Side-chain changes in a minibinder against 3-oxoacyl-[acyl-carrier-protein] reductase

The target was a bacterial 3-oxoacyl-[acyl-carrier-protein] reductase.

Target sequence: METQTERKVAIVTGAARGIGAEIARTFARKGYSLVLLDLRVTDELEAVCRECQSLNSGIQAVALGADISLEEDCKHAINVAKETFGRVDVLVNNAGRTKDGLAMRMDREQFAAVIDTNLTGAFMLASLCLPLMVKQKGGRIINMSSVSGIYGNAGQANYSASKAGLIGLTKSLAKEMGSRGITVNAIAPGFVETPMTDVLTDKVKESAIERIPLKRFGKPSDIAAAVAFLASDDASYITGQVIEVSGGLVL

Starting minibinder: MDDDDDEDEKAIELKEKFIKLLNSDDPNSESAKKKISEILEKLVKMKNEKLKVVFLLLYNDQNIVDDH

The predicted pose of the binder on its target:
């Protein structure tokens, strides 16, 4: 039986569905062992975990429930990665939430709740991974931002601020950790296909596509491919960057 | 109040209605999805391109995070 001691390990948050699940599958195909996080260990998260195992019998995948807005849950998640694999090569901060509202009607709690998950939680996990990555003399942190974080959107002061904050965090950590062989980058998706987009009429889809030079919605696999590239050795000179993966979306 | 002010107030009301649907207990129910689709179809027929983009981004961002 082959040892797992040299195999790279990726932590993916928000891994139960959508972009996070596709990132997990993509890393499994590339031979990464996985720690898959979502708020709870649901049947959906366990199914992604089993699917990752079936895509590559040479890797190990572990599913874990964690509320990343809670420091103790973040500590527990990283301790599980340490105990199970002894290393963390890639952290993908994909977990997030929305609680949209007009700024004039948004109270402190509604604003803070989104910041706590999307920004503070991403920072806490990154902070906890860094000592391991420094010891390893290598690592990759990829923060999932949004076109709404780059350009803003009405009704989303909290979400836009959180996703813009990830850009500042990305640049700060990249400067701090570059001498340690660690890269830190952000990906900003545009319009992405989900099961929910299947209920949109052709007219609604065509209207959105008019703003996209590549003339289609992105797929989760389009996003996951960019994440995997940024995680790879081929991206070793790319750090502190925000890469919009949007088909050229015009806002 | 002139015509531009009336359209701005109607846009605010429509935004609040749409946001309430997105924040509802079950935004993925067939009832909620139907109402969301109806609003988006109405926006496609409107000549207010900026409002349409706002609503499409609100919908897209919820679907990306999918945190129910």
């Amino acid at each position: 039986m082959e040892t797992q001691t040299e195999r790279k390990v990726a932590i993916v948050t928000g891994a139960a569905r959508g972009i996070g699940a596709e990132i997990a599958r993509t890393f499994a195909r590339k031979g990464y062992s996985l720690v898959l996080l979502d708020l709870r260990v649901t049947d959906e998260l366990e199914a992604v975990c089993r699917e990752c195992q079936s895509l590559n019998s040479g890797i190990q995948a572990v599913a874990l429930g964690a509320d990343i807005s809670l420091e103790e849950d973040c500590k527990h998640a990283i301790n599980v990665a340490k105990e199970t694999f002894g290393r963390v090569d890639v952290l993908v901060n994909n977990a997030g939430r929305t609680k949209d509202g007009l700024a004039m009607r948004m109270d402190r709690e509604q604003f803070a709740a989104v910041i706590d998950t999307n920004l503070t939680g991403a920072f806490m996990l990154a902070s906890l991974c860094l000592p391991l990555m420094v010891k390893q003399k290598g690592g990759r942190i990829i923060n999932m931002s949004s076109v709404s974080g780059i350009y803003g959107n009405a009704g989303q002061a909290n979400y836009s601020a959180s996703k813009a904050g990830l850009i500042g965090l990305t640049k700060s950590l990249a400067k701090e950790m570059g001498s340690r062989g660690i890269t830190v980058n952000a990906i900003a998706p545009g319009f992405v296909e989900t099961p929910m987009t299947d209920v949109l009429t052709d007219k609604v889809k065509e209207s959105a596509i008019e703003r996209i030079p590549l003339k289609r919605f992105g797929k989760p696999s389009d996003i996951a491919a960019a994440v995997a590239f940024l995680a790879s050795d081929d991206a070793s000179y790319i750090t502190g960057q925000v890469i919009e993966v949007s088909g050229g979306l015009v806002l | 109040m002139d015509d531009d002010d009336d359209e701005d107030e109607k846009a605010i009301e429509l935004k609040e209605k749409f946001i309430k649907l997105l924040n509802s207990d079950d935004p993925n129910s067939e009832s909620a999805k139907k109402k969301i689709s109806e609003i988006l179809e109405k926006l496609v027929k409107m000549k207010n391109e900026k409002l349409k983009v706002v609503f499409l981004l609100l919908y897209n961002d919820q679907n990306i995070v999918d945190d129910h």

All structures and outcomes here were computed predictions, and none was measured at the bench.

The first candidate made three changes to the starting design, which served as the reference: V54T and L57Q in helix 3, and D67N in the tail. Binder Val54 had touched target Asn153 and Ala154, Leu57 had rested on target Asn153, Phe191 and Leu251, and Asp67 on target Arg97. Predicted binding was about the same, so the changes were not kept. Thr54 preserved the old contacts, Gln57 added hydrogen bonds to target Ser148 and the Gly152 backbone, and Asn67 bonded to target Thr98. The new bonds may only have repaid the cost of taking polar groups out of water.

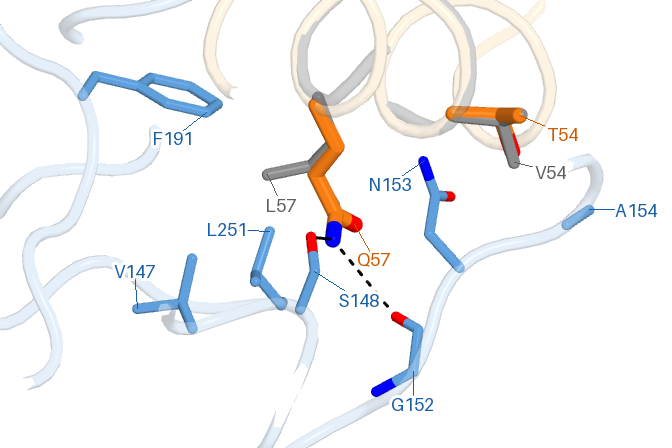
L57Q and V54T by target Ser148, Gly152, Asn153 and Phe191, with old side chains gray, new ones orange and target residues blue. Dashes in these pictures mark polar contacts in a single prediction; the text counts only contacts that most of the models share.

Next came V53I and L56R in helix 3, with D67Y. Binder Val53 had leaned on target Arg211, Leu56 on target Phe191 and Ala208, and Asp67 on target Arg97. This candidate ranked far worse and was dropped. It could not be placed reliably on the target. A charged arginine in leucine's nonpolar site was a plausible cause, though it was never tried alone.

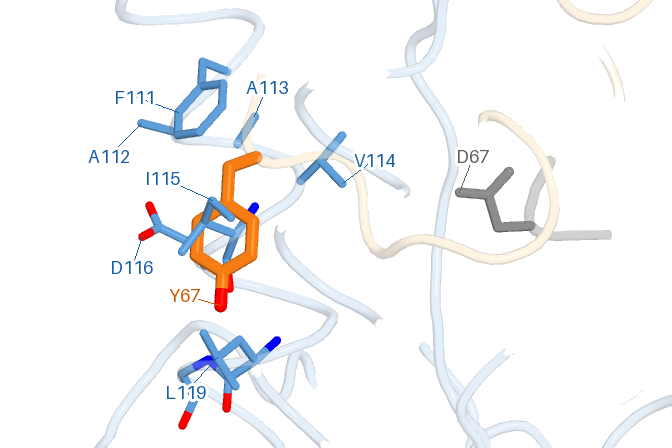
D67Y, with the candidate overlaid on the reference pose, near target Phe111, Ile115 and Leu119.

V53I was also combined with D61N and Q62I, all in helix 3. Binder Val53 had touched target Arg211, Asp61 had hydrogen-bonded to target Ser146, Ser148 and Gln156 beside Tyr159, and Gln62 had grazed target Thr98. The modelled interaction got weaker, and the reference stayed. Ile53 and Ile62 met the same partners, but Asn61 lacked the Ser146 bond, and binder Glu49 lost its salt bridge to Arg211. No single cause could be separated out.

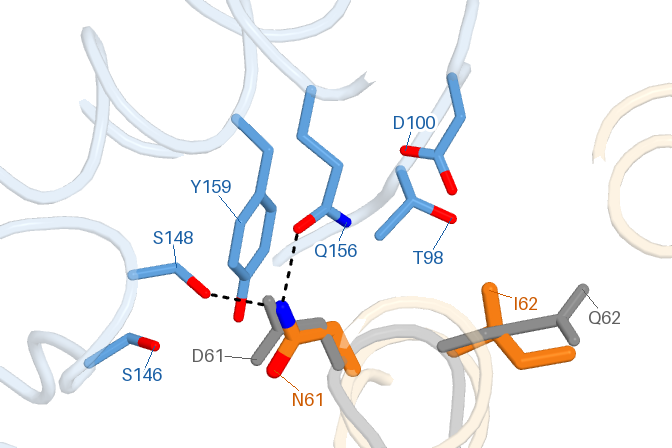
D61N and Q62I among target Thr98, Ser146, Ser148, Gln156 and Tyr159.

Another candidate joined E16L in helix 1, L40R in helix 2 and D67S. Binder Glu16 had touched target Leu102 and formed a salt bridge with Arg105, while Leu40 and Asp67 had met target Val204 and Arg97, respectively. Predicted binding was much weaker, and the set was discarded. There was no trustworthy pose to inspect, but suspicion again fell on arginine replacing a leucine that had faced a nonpolar side chain.

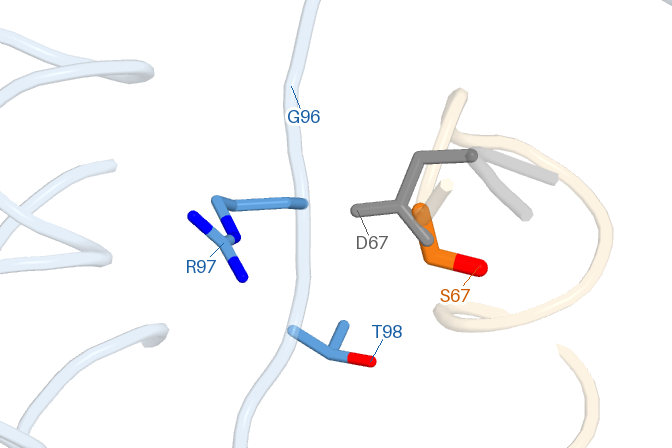
D67S beside target Gly96, Arg97 and Thr98.

E7R in helix 1 came with E49K in helix 3 and D67P. Binder Glu7 had no consistent partner, Glu49 had paired with target Arg211, and Asp67 had touched target Arg97. Together they were expected to hurt and were left out. Arg7 made no lasting contact, Lys49 only brushed Arg211, and Pro67 met target Arg17. The salt bridge was gone, as were contacts from binder Val44 to target Ser207 and Leu58 to target Asp100, but which loss mattered was unclear.

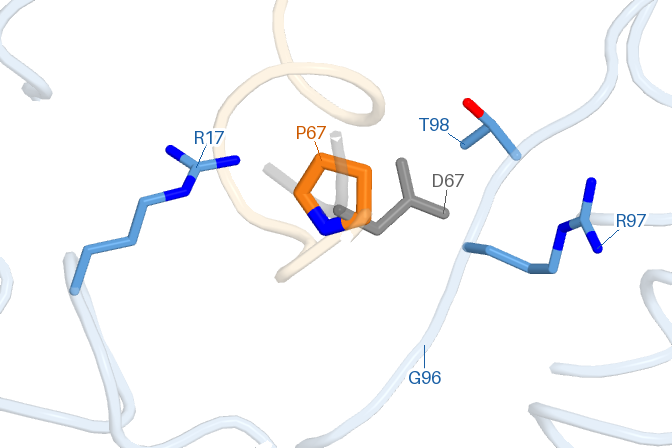
D67P near target Arg17, Gly96, Arg97 and Thr98.

E16Q alone removed the charge from the binder glutamate that had contacted target Leu102 and Arg105. It ranked worse and was not adopted. Gln16 held neither partner, and binder Lys52 lost its hydrogen bond to target Ser207. The charge pair probably helped seat a polar side chain here.

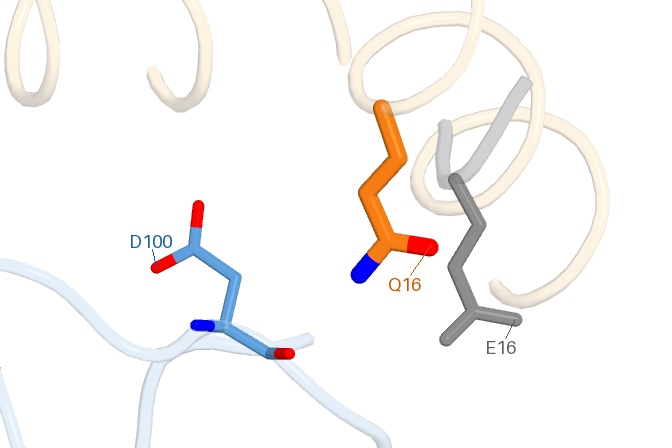
E16Q near target Asp100, with the reference binder overlaid on the new pose.

E16L and D67P were then tried with V65T, at the end of helix 3. Binder Glu16 had engaged target Leu102 and Arg105, Val65 had lain against target Gly96, Arg97 and Tyr159, and Asp67 against Arg97. The modelled interaction hardly moved, so the reference stood. Leu16 retained Leu102, Thr65 kept valine's neighbours, and Pro67 skimmed target Arg17. Leucine's nonpolar contact may have offset the missing salt bridge in a way glutamine could not.

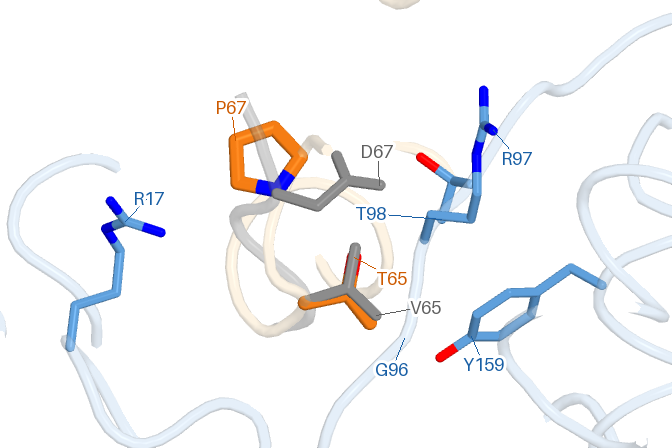
V65T and D67P with target Arg17, Gly96, Arg97 and Tyr159.

Q62A shortened the helix 3 glutamine that had only just reached target Thr98. Predicted binding was stronger, and this became the reference. Ala62 was just as marginal against Thr98, and binder Asp61 lost its bond to target Ser146, so the contacts did not explain the gain. Alanine's preference for helices may have contributed.

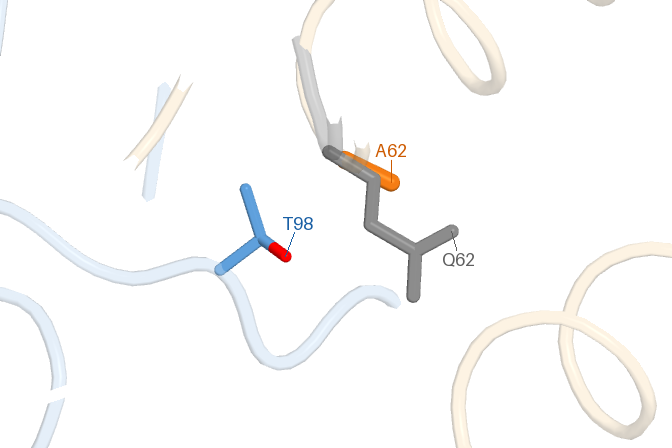
Q62A next to target Thr98.

On that background came N23H, K33G and V65A, one in each helix. Binder Asn23 had bonded to the backbone of target Asp100, Lys33 had lain along target Met196 and Val199, and Val65 against target Gly96, Arg97, Thr98 and Tyr159. The candidate ranked level and was set aside. His23 bonded to Asp100 and touched Thr98, whereas Gly33 scarcely reached Val199 and Ala65 kept only Arg97. Gains and losses may have cancelled.

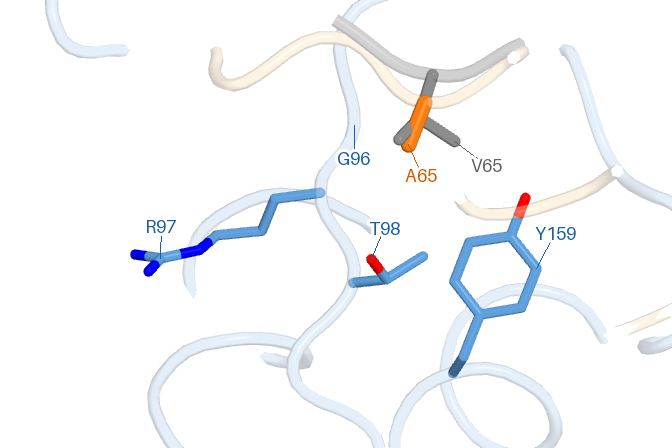
V65A facing target Gly96, Arg97, Thr98 and Tyr159.

K15I in helix 1 was grouped with N28F in the following loop and I64P in helix 3. The old residues had touched target Leu102, Met196 and Ile19, respectively. The result was expected to be a weaker binder and was dropped. Phe28 stayed on Met196, but Ile15 nearly lost Leu102 and Pro64 had no stable partner. Proline lacks a backbone NH and may have distorted the helix end, consistent with binder Asn63 making new bonds to target Gly96 and Thr98.

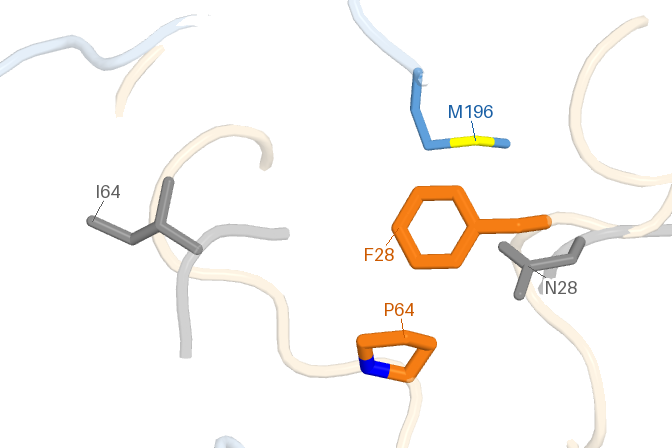
I64P and N28F with target Met196, the reference binder overlaid on the new pose.

K33V and V44S in helix 2 accompanied V54K. Binder Lys33 had contacted target Met196 and Val199, Val44 target Val204 and Ser207, and Val54 target Asn153 and Ala154. Predicted binding was essentially unchanged, and nothing carried forward. Val33 and Ser44 largely withdrew from the target, while Lys54 kept the backbone hydrogen bond to Asn153. New contacts from binder Val53 to target Phe191 and Ser207 perhaps compensated.

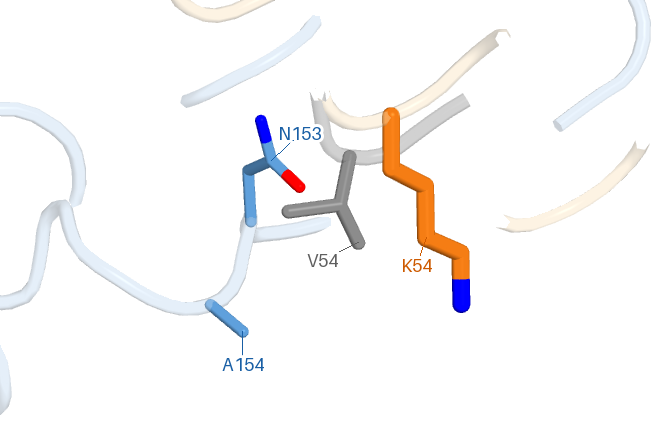
V54K beside target Asn153 and Ala154.

D67P was then made by itself, where the tail aspartate of this reference had lightly touched target Arg17 and Gly96. It was expected neither to help nor to hurt, and was not kept. Pro67 made only glancing contacts with those two and with target Asp38 and Leu39, suggesting that the position contributed little.

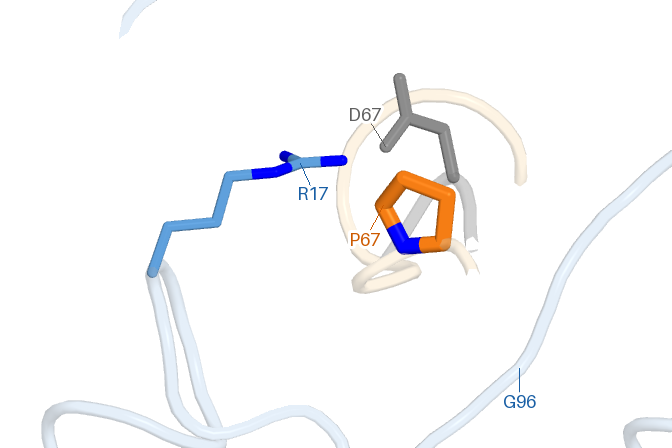
D67P alongside target Arg17 and Gly96.

V54T was also tried singly, at the binder valine that had bonded to target Asn153 and touched Ala154. The ranking stayed about the same, and the reference remained. Thr54 reproduced both contacts, presumably because it has valine's shape and the hydrogen bond used the binder's backbone.

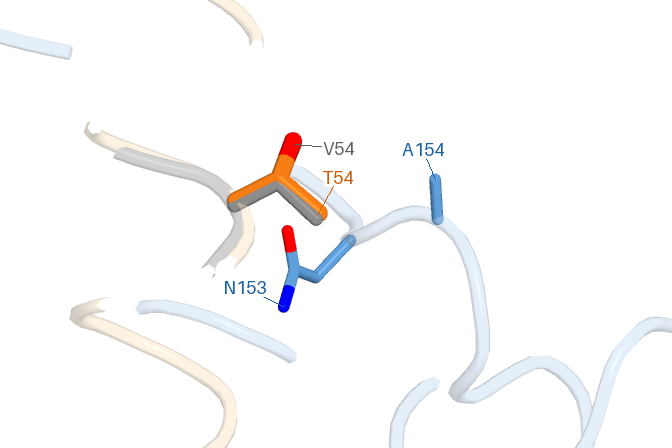
V54T against target Asn153 and Ala154.

E49K, K52F and V65T all altered helix 3. Binder Glu49 had formed the salt bridge with target Arg211, Lys52 had bonded to target Ser207, and Val65 had sat by target Gly96 to Thr98 and Tyr159. The modelled interaction got stronger, and all three entered the reference. Phe52 spread over target Val204, Ser207 and Ala208, Thr65 added a hydrogen bond to Tyr159, and Lys49 made little contact. Aromatic cover of a largely nonpolar helix face, the new hydroxyl bond, or both probably outweighed the lost salt bridge.

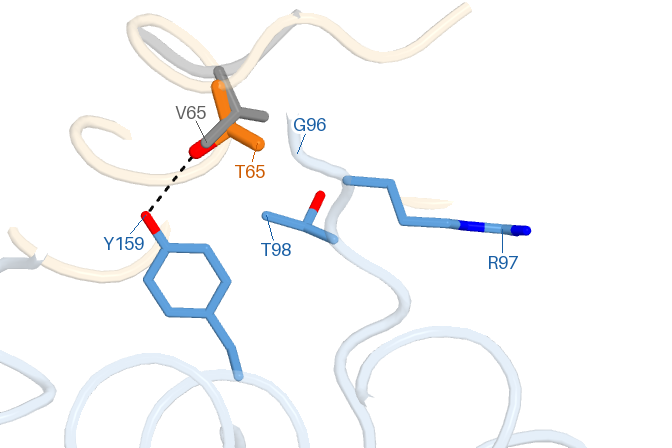
V65T with target Gly96, Arg97, Thr98 and Tyr159.

V54S, D61Y and D67T followed. Binder Val54 had met target Asn153 and Ala154, Asp61 had bonded to target Ser146, Ser148 and Gln156, and Asp67 had engaged target Arg97 and Thr98. This candidate ranked worse and was discarded. Tyr61 bonded to Ser146 and the backbones of target Pro189 and Gly190, but no longer to Ser148 or Gln156, and binder Asn60 lost its Gly190 bond. Ser54 traded Ala154 for another bond to Asn153, and Thr67 merely grazed target Leu39. The bulky ring may have disrupted a polar site better suited to aspartate.

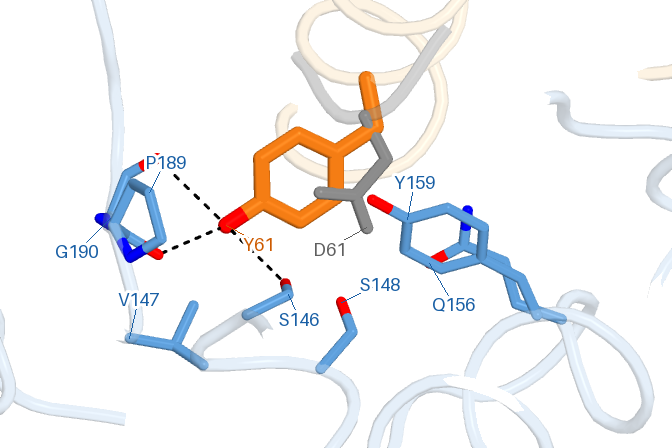
D61Y amid target Ser146, Ser148, Gln156, Tyr159, Pro189 and Gly190.

K15M, K33Q and L57Q put one change in each helix. Binder Lys15 had rested on target Leu102, Lys33 on target Met196 and Val199, and Leu57 on target Asn153, Phe191 and Leu251. Expected to be a stronger binder, the candidate became the reference. Met15 moved to target Ala154, Gln33 kept Met196, and Gln57 retained leucine's contacts while bonding to target Ser148 and the Gly152 backbone. Glutamine seemed to suit this partly polar site, but the same bonds had brought no net gain in the first candidate, so the accompanying changes or the background probably mattered.

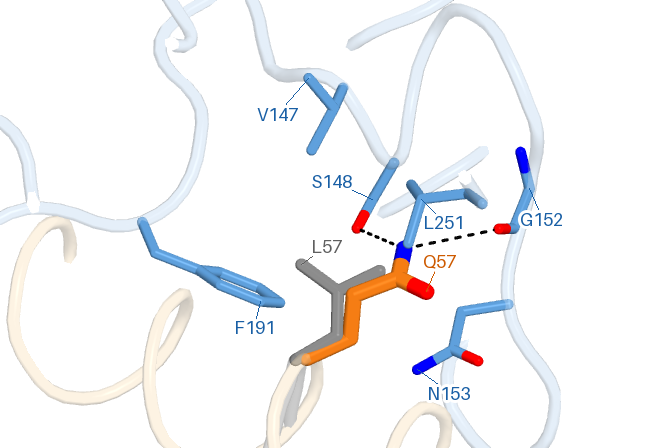
L57Q among target Ser148, Gly152, Asn153, Phe191 and Leu251.

I19F enlarged a helix 1 residue that had lain on target Asp100 and Gly101. Predicted binding held steady, and the change was not taken up. Phe19 also reached target Leu102 and Gly155, but binder Glu16 lost close contact with target Leu102 and Arg105, and binder Leu58 with Gly155. The ring apparently gained surface at its neighbours' expense.

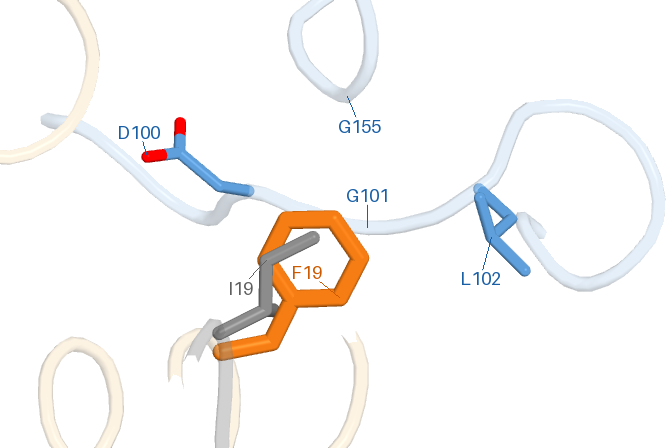
I19F by target Asp100, Gly101, Leu102 and Gly155.

The best design overall carried K15M, K33Q, E49K, K52F, L57Q, Q62A and V65T. It ranked far better than the start, and its interface was predicted with confidence.

Final sequence: MDDDDDEDEKAIELMEKFIKLLNSDDPNSESAQKKISEILEKLVKMKNKKLFVVFLQLYNDANITDDH

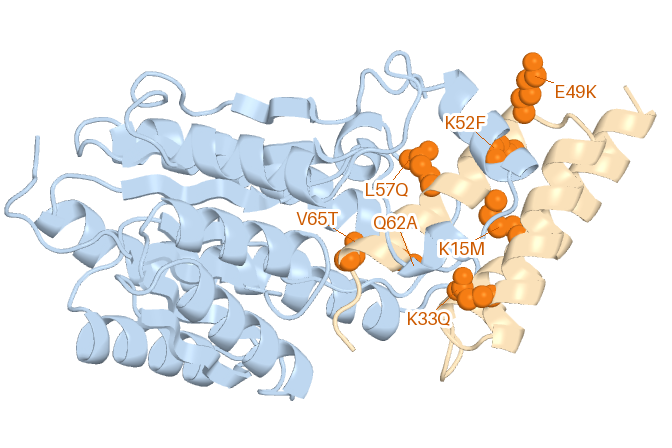
The final complex, with the target pale blue, the binder pale orange and side chains that differ from the start as orange spheres.

The predictions favored an interface carried mainly by binder helix 3. Its nonpolar side chains covered the target's nonpolar patches, with Phe52 on target Val204 and Ala208, Leu56 on target Phe191 and Ala208, Tyr59 on target Met196 and Leu200, and Ile64 on target Ile19. Its polar side chains found hydrogen-bond partners: Gln57 with target Ser148 and Gly152, Asn60 with the target backbone at Gly190 and Val192, Asp61 with target Ser146, Ser148 and Gln156, and Thr65 with target Tyr159. Single changes supported alanine over glutamine at binder position 62, and glutamate over glutamine at position 16, opposite target Arg105. Binder positions 33, 54 and 67 tolerated several side chains, and the salt bridge from position 49 appeared dispensable.

The changes to avoid, inferred from candidates with several changes at once, were arginine at the nonpolar binder positions 40 and 56, proline at 64, and asparagine or tyrosine in place of Asp61.